A methionine on a β-strand, with lysines on either side, lay at the centre of this site on the probable small nuclear ribonucleoprotein Sm D2 from Ecdysozoa. The binder was a nanobody. Every structure and ranking here came from computational prediction, and none from an experiment.

Target sequence: MSAQAKPRSEMTAEELAAKEDEEFNVGPLSILTNSVKNNHQVLINCRNNKKLLGRVKAFDRHCNMVLENVKEMWTEVPKTGKGKKKAKSVAKDRFISKMFLRGDSVILVVKNPLAQAE

Starting nanobody: EVQLVESGGGLVQPGGSLTLSCAASGFTFSDYWMAWYRQAPGKKRELVAYIFPTGSGEYMDSVKGRFTISRDNAKNSVYLQMNSLRAEDTAVYYCAKSKYPLFGGPGLDFGYWGQGTLVTVSS

Predicted structure:
Amino acid sequence: MSAQAKPRSEMTAEELAAKEDEEFNVGPLSILTNSVKNNHQVLINCRNNKKLLGRVKAFDRHCNMVLENVKEMWTEVPKTGKGKKKAKSVAKDRFISKMFLRGDSVILVVKNPLAQAE
Amino acid sequence: EVQLVESGGGLVQPGGSLTLSCAASGFTFSDYWMAWYRQAPGKKRELVAYIFPTGSGEYMDSVKGRFTISRDNAKNSVYLQMNSLRAEDTAVYYCAKSKYPLFGGPGLDFGYWGQGTLVTVSS
């Protein structure tokens, strides 16, 4: 239940805290809040055709994220410039211990299905 | 058509080891994520581990350090090495294939189960 009855400049500290709590715990950002709270992995599809599997340490309302223990995965097509058949894509990955991810690079966030240990 | 055939199950004592195998056919194996699920009597099927096309594995918390998932893309096979087995590991184990290849679809959805292989851990 979300009501925009008055502007932020007229809210008490308690009212502002309640509004922020609803935004992060009930709204669409709640999937990231739960990831931080439970320290579980998420799979992130990015605009550059890479997938990231990692733990969300922090995020903001724009989905900028600090991620830790990240497995970055992508595919490459080997260069075979002889016009016979297209080369088959090859899967690649690498480990990144900590990274910042801009929110505008994020297409989709999926909870790791193994993370439901409660 | 997709086929997944599990094998390697059996009766073992607590603390023992087993290696499960899954032979896959009917799809381009190296493009897909693979998984092991298990179902104990009276319980829902649960995800145990999955493995990326590149060979990196992920595990449920209760099996970390005891189980190792691996794959051999040349043999179209997935394996689950199970060590330090406990009574609670008793279940039918199923191999599964992701519904989408690495860059298809929205996330990690597995299906296309085989017949399963029974693992019984008892003294």

Residues are numbered sequentially along each chain, not by an antibody scheme. Each round mutated the parent, meaning the best design up to that point.

## Round 1: W33L, T54G, G107P

In the starting nanobody, Trp33 of CDR1 rested on target Met73, and Gly107 of CDR3 grazed target Leu43. Thr54 of CDR2 lay along target Ala91, Lys92 and Asp93, hydrogen bonding to the aspartate. The variant ranked far worse and could not be placed reliably. Losing the threonine hydroxyl may have contributed, but that mutation was not isolated.

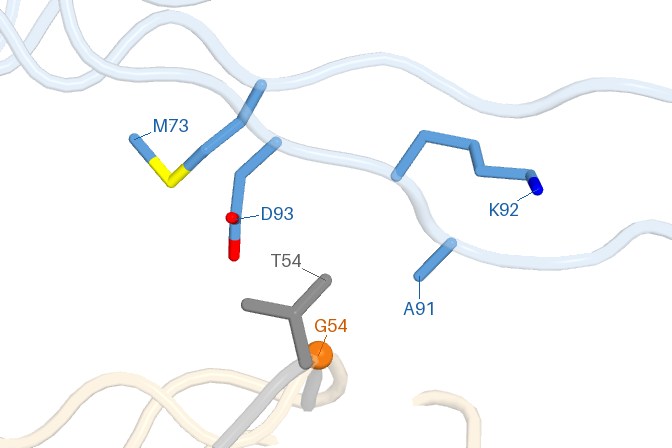
T54G beside target Ala91, Lys92 and Asp93, with the old side chain gray, the new residue orange and the target blue. Throughout, dashed lines are the polar contacts of just the one model drawn; the discussion ignores those that don't recur across predictions.

## Round 2: D31R, S56T, L102N

Binder Asp31 brushed target Lys88, Ser56 met target Lys71 and hydrogen bonded to Asp93, and binder Leu102 covered target Thr75 and Ala91. Mutating all three gave a design that ranked worse. Its pose was uncertain, though a polar amide plausibly suited the leucine's patch poorly.

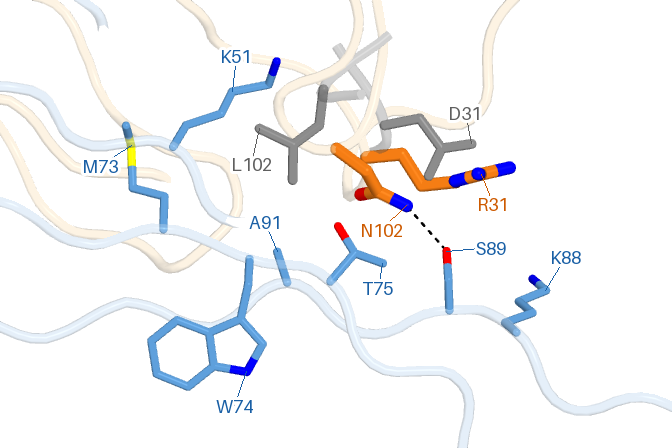
L102N and D31R, with target Thr75, Lys88 and Ala91.

## Round 3: G107P

Proline alone replaced binder Gly107, which had only skimmed target Leu43. This ranked worse, with no dependable pose. Proline restricts the backbone far more than glycine, and this version of CDR3 may not have accommodated it.

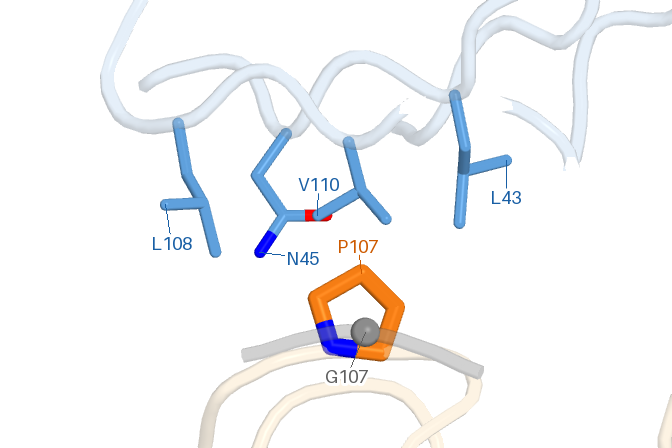
G107P near target Leu43, Asn45 and Val110.

## Round 4: T28I, S56N, G107A

Binder Thr28 and Gly107 had marginal contacts with target Lys88 and Leu43, respectively, while binder Ser56 engaged target Lys71 and Asp93. Together the mutations ranked far worse. Without a trustworthy model of the complex, the contacts could not explain the drop.

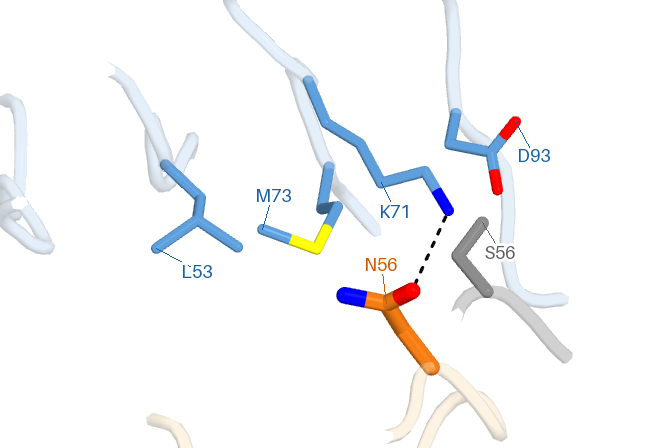
S56N with target Lys71 and Asp93.

## Round 5: F103Y, G107L, L108M

Within CDR3, Phe103 lay against target Lys51, Trp74 and Thr75. Binder Gly107 sat near target Leu43, and binder Leu108 touched both that leucine and target Pro113. The combination ranked worse and gave no reliable pose. Added bulk at positions 103 and 107 may have crowded the loop.

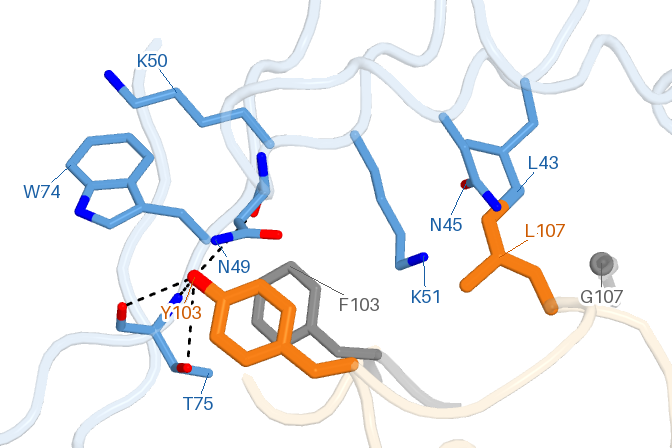
F103Y and G107L among target Leu43, Lys51, Trp74 and Thr75.

## Round 6: P106R

Arginine replaced binder Pro106, whose backbone hydrogen bonded to target Asn45. The design ranked worse, and its placement was unclear. A long, positive side chain may have been unwelcome on this lysine-rich surface.

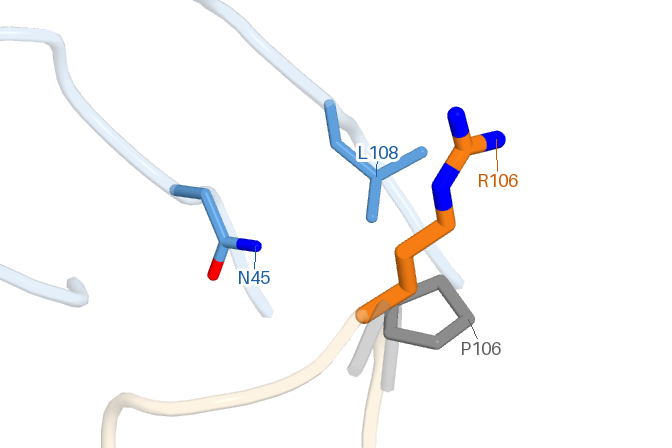
P106R beside target Asn45 and Leu108.

## Round 7: F103S

Serine replaced binder Phe103, removing the ring that leaned on target Lys51, Trp74 and Thr75. The variant ranked better and became the parent. Ser103 hardly reached the target, but binder Leu102 gained contact with target Trp74, and binder Ser56 gained a hydrogen bond to target Lys71. A like-charge approach between binder Lys64 and target Arg55 also disappeared. Despite its contacts, the ring had probably kept its neighbours from settling.

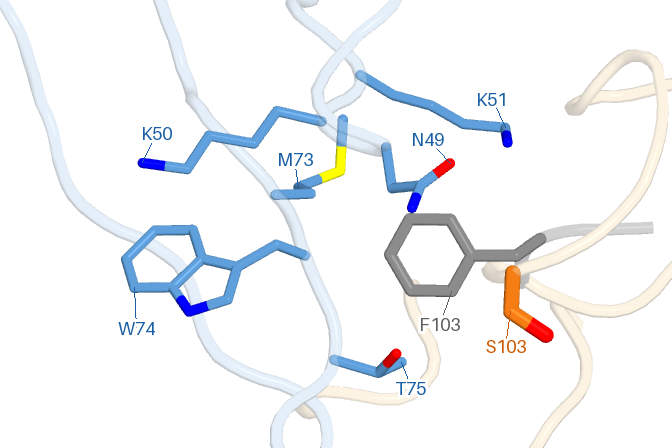
F103S with target Lys51, Trp74 and Thr75.

## Round 8: S30Q, Y50M, T54Y

Binder Ser30 just reached target Lys88, and binder Tyr50 hydrogen bonded to target Asn112 while resting on Leu114. Binder Thr54 still held the target strand from Ala91 to Asp93. This set ranked far worse, leaving no credible pose. Two hydrogen-bonding side chains had been replaced at once, and either could have mattered.

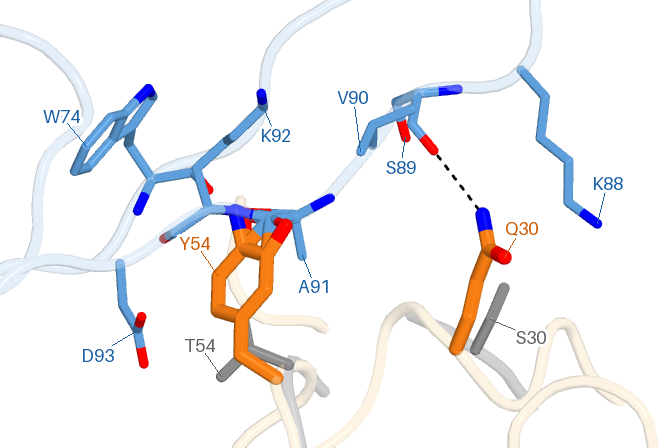
T54Y and S30Q along target Lys88, Ala91, Lys92 and Asp93.

## Round 9: G107P

Proline was now placed in the Ser103 parent, where Gly107 lightly touched target Leu43, Lys51 and Val110. It again ranked worse. Yet Pro107 packed against all three, binder Gly105 gained a backbone hydrogen bond to target Asn45, and binder Pro106 met target Leu108. These gains did not explain the result; strain from consecutive prolines was one possibility.

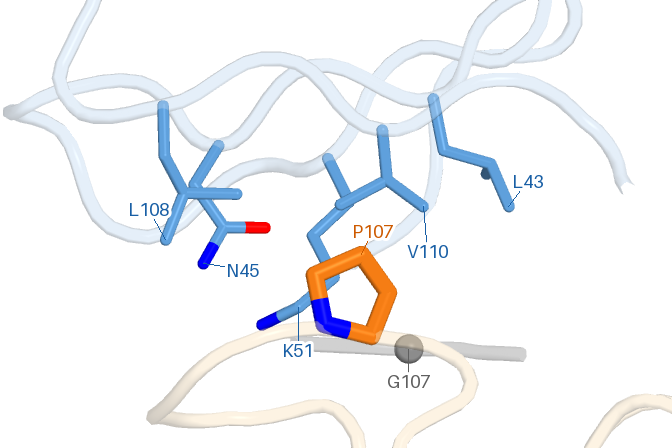
G107P with target Leu43, Lys51 and Val110.

## Round 10: S30T, L102D, S103G

Binder Leu102 nestled among target Met73, Trp74, Thr75 and Ala91, its backbone bonded to target Lys51. Binder Ser30 grazed target Lys88, and Ser103 grazed target Lys51 and Thr75. The triple mutant ranked worse. Asp102 kept only faint contacts, and binder Phe52 left target Leu53. The likeliest cost was putting a charge where leucine had covered a largely nonpolar patch.

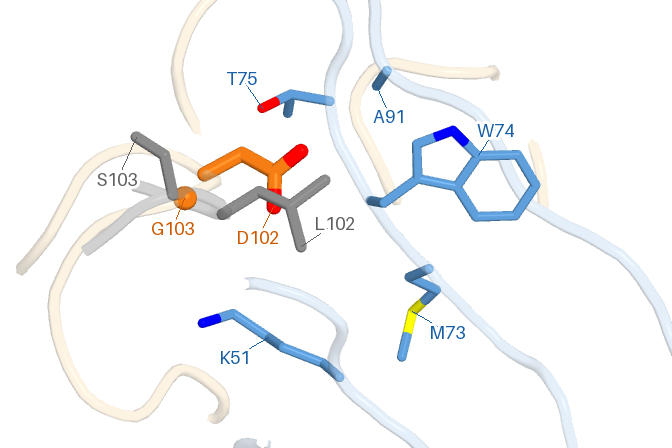
L102D and S103G near target Lys51, Met73, Trp74 and Thr75.

## Round 11: F52M, P106N, G107P

Binder Phe52 spanned target Leu53, Lys71 and Met73. In CDR3, Pro106 sat loosely by target Asn45, Leu108 and Val110, and Gly107 by target Leu43, Lys51 and Val110. The result ranked better, and all three mutations were carried forward.

Met52 kept target Lys71 and Met73, Asn106 settled on target Val110, and Pro107 lay against target Leu43 and Lys51. The backbone of binder Gly105 bonded to target Asn45. Since G107P alone had ranked worse in the same parent, its context mattered. Replacing Pro106 may have let the loop accept a proline next door, although Met52 could also have contributed.

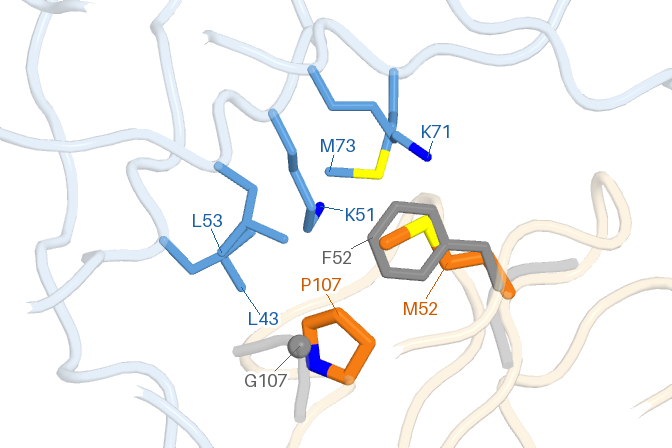
F52M and G107P with target Leu43, Lys51, Lys71 and Met73.

## Round 12: S103F, G104P, G105L

Binder Ser103 made little contact, while Gly104 and Gly105 formed backbone hydrogen bonds to target Lys51 and Asn45, respectively. With these three replaced, the design ranked worse. Both bonds survived and Phe103 packed broadly, but binder Leu102 lost target Met73 and its bond to Lys51. The ring took over those partners, suggesting that it competed with the leucine.

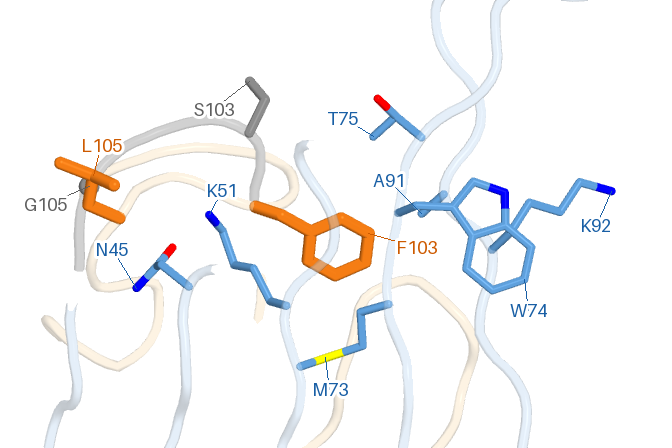
S103F and G105L beside target Asn45, Lys51, Met73 and Trp74.

## Round 13: D31I, W33F, S56Y

Binder Asp31 skirted target Ser89, binder Trp33 covered target Met73, and binder Ser56 hydrogen bonded to target Lys71 and Asp93. This variant ranked better and took over as parent. Ile31 packed against target Ser89, Phe33 retained the methionine, and binder Pro53 regained target Ala91. Tyr56 gave up both hydrogen bonds but stayed against Lys71. Nonpolar packing may have outweighed those exposed bonds, though no single mutation could be credited.

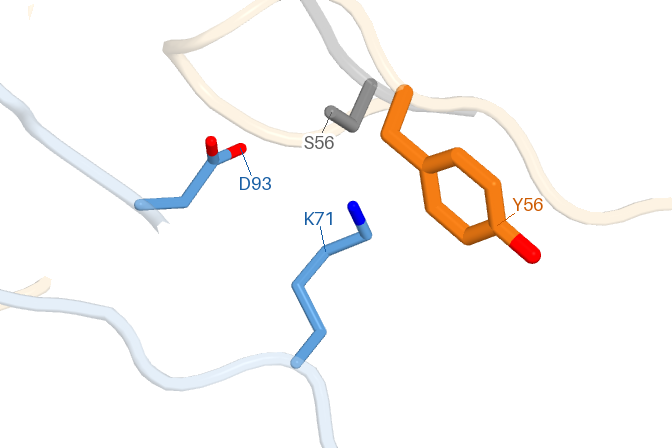
S56Y with target Lys71 and Asp93.

## Round 14: P107D

Aspartate replaced binder Pro107, which rested on target Leu43 and Lys51. The mutant ranked far worse. Asp107 formed a salt bridge with the lysine but lost the leucine. The charge pair apparently could not make up for the nonpolar contact or the loop shape that proline had supplied.

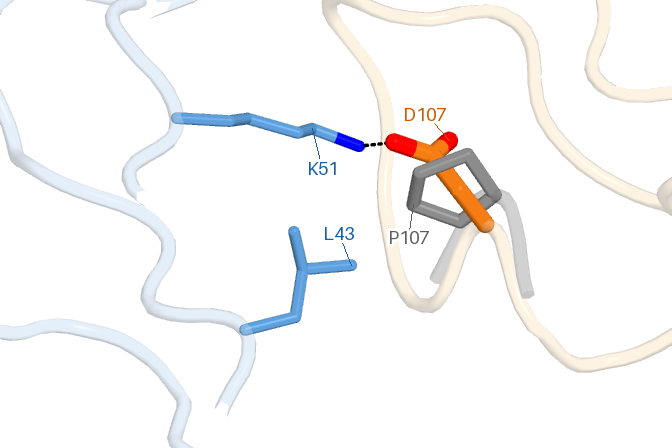
P107D beside target Leu43 and Lys51.

## Round 15: M52I, P53M, L108K

In the parent, Met52 touched target Lys71 and Met73, Pro53 touched target Ala91, and binder Leu108 lay on target Leu43 and Pro113. Mutating them together ranked far worse, and no pose could be trusted. A lysine on a nonpolar patch and a reshaped CDR2 were both plausible causes.

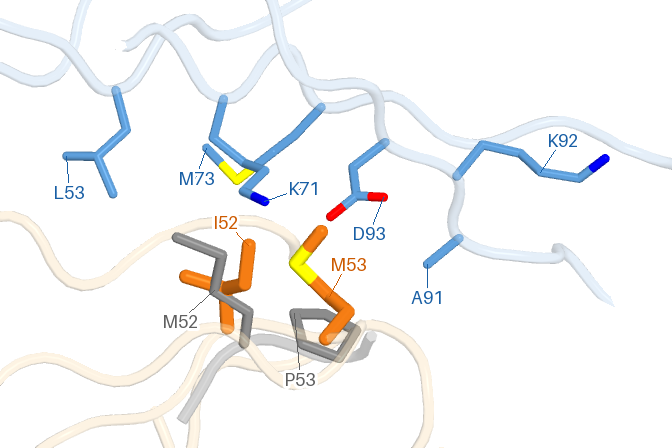
M52I and P53M near target Lys71, Met73 and Ala91.

## Round 16: Y56N, L102I, L108W

Binder Tyr56 leaned on target Lys71, Leu102 on target Met73, Trp74 and Thr75, and binder Leu108 on target Leu43 and Pro113. The design ranked about the same, so the parent stayed. Asn56 hydrogen bonded to the lysine, Ile102 preserved the leucine's contacts, and Trp108 spread as far as target Leu53 and Val110. Binder Met52 lost target Met73, however, so gains and losses may have cancelled.

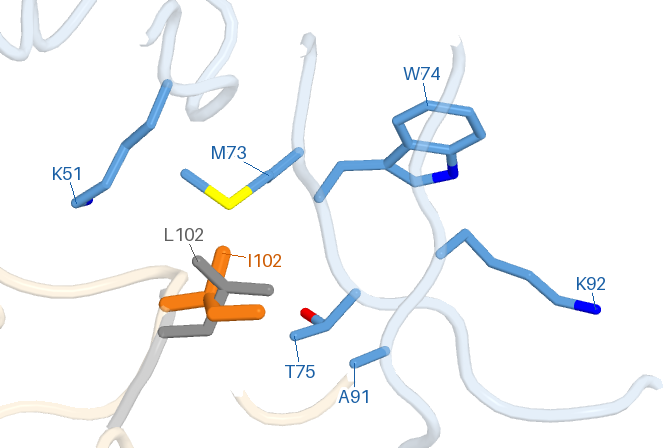
L102I among target Met73, Trp74, Thr75 and Ala91.

## Round 17: I31P, G105Y, L108Y

Binder Ile31 contacted target Ser89, the Gly105 backbone bonded to target Asn45, and binder Leu108 covered target Leu43 and Pro113. The ranking was essentially unchanged, and the parent was kept. Tyr105 retained the bond and reached target Leu108, while Tyr108 added target Asn112. In CDR1, Pro31 had no lasting contact and Phe33 lost target Met73, perhaps offsetting those additions.

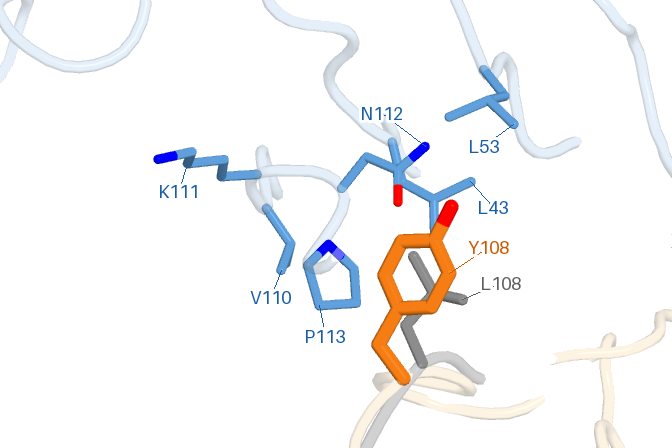
L108Y with target Leu43, Asn112 and Pro113.

## Round 18: S103W

Tryptophan replaced binder Ser103, which only brushed target Lys51 and Thr75. This single mutation ranked far worse. Trp103 packed against the threonine, while binder Ile31 came away from target Ser89. As with phenylalanine, a large ring here probably disturbed how the surrounding loops sat.

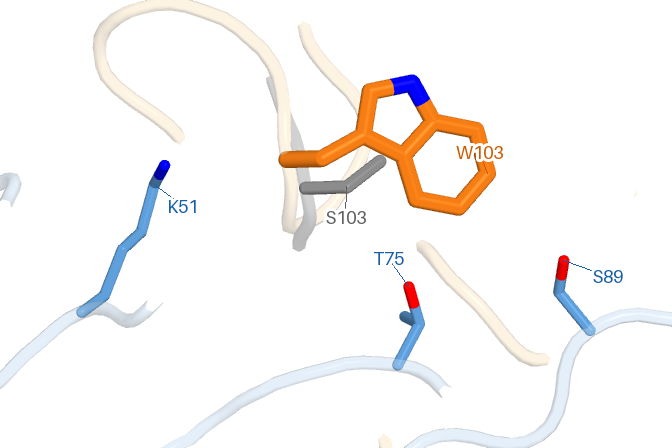
S103W near target Lys51, Thr75 and Ser89.

## The best design and what the predictions favored

The design from round 13 was the best overall. Carrying D31I, W33F, F52M, S56Y, F103S, P106N and G107P, it ranked far better than the start, with a moderately confident predicted interface.

Final nanobody: EVQLVESGGGLVQPGGSLTLSCAASGFTFSIYFMAWYRQAPGKKRELVAYIMPTGYGEYMDSVKGRFTISRDNAKNSVYLQMNSLRAEDTAVYYCAKSKYPLSGGNPLDFGYWGQGTLVTVSS

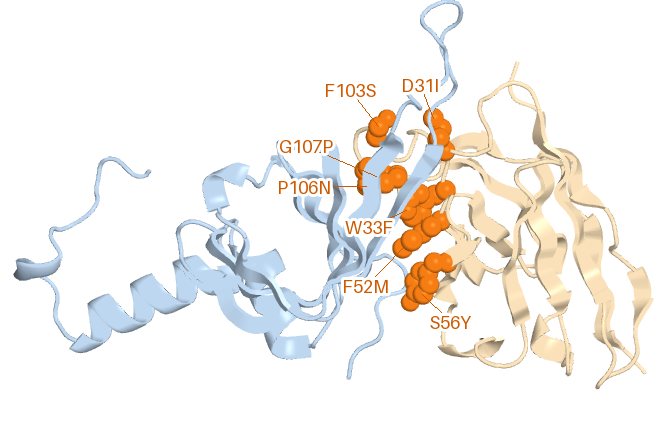
The whole final complex, with the target pale blue, the binder pale orange and side chains that differ from the start as orange spheres.

The predictions favored nonpolar cover for target Met73, supplied by binder Phe33, Met52 and Leu102, with Tyr56 alongside on target Lys71. A second patch, target Leu43 and Pro113, suited binder Pro107 and Leu108. Aromatic residues at 108 appeared tolerable in combinations, and Pro107 was favored only in company with Asn106 and Met52.

Around these patches, the best models kept hydrogen bonds from binder Tyr50 to target Asn112, from Thr54 to target Asp93, and from the CDR3 backbone to target Lys51 and Asn45. They preferred a small serine at binder position 103. The clearest things to avoid were a large ring at 103 and aspartate at 107, even when these offered more packing or a salt bridge. Designs with a charge at binder position 102, 106 or 108 also ranked lower, although only the arginine at 106 was tested alone.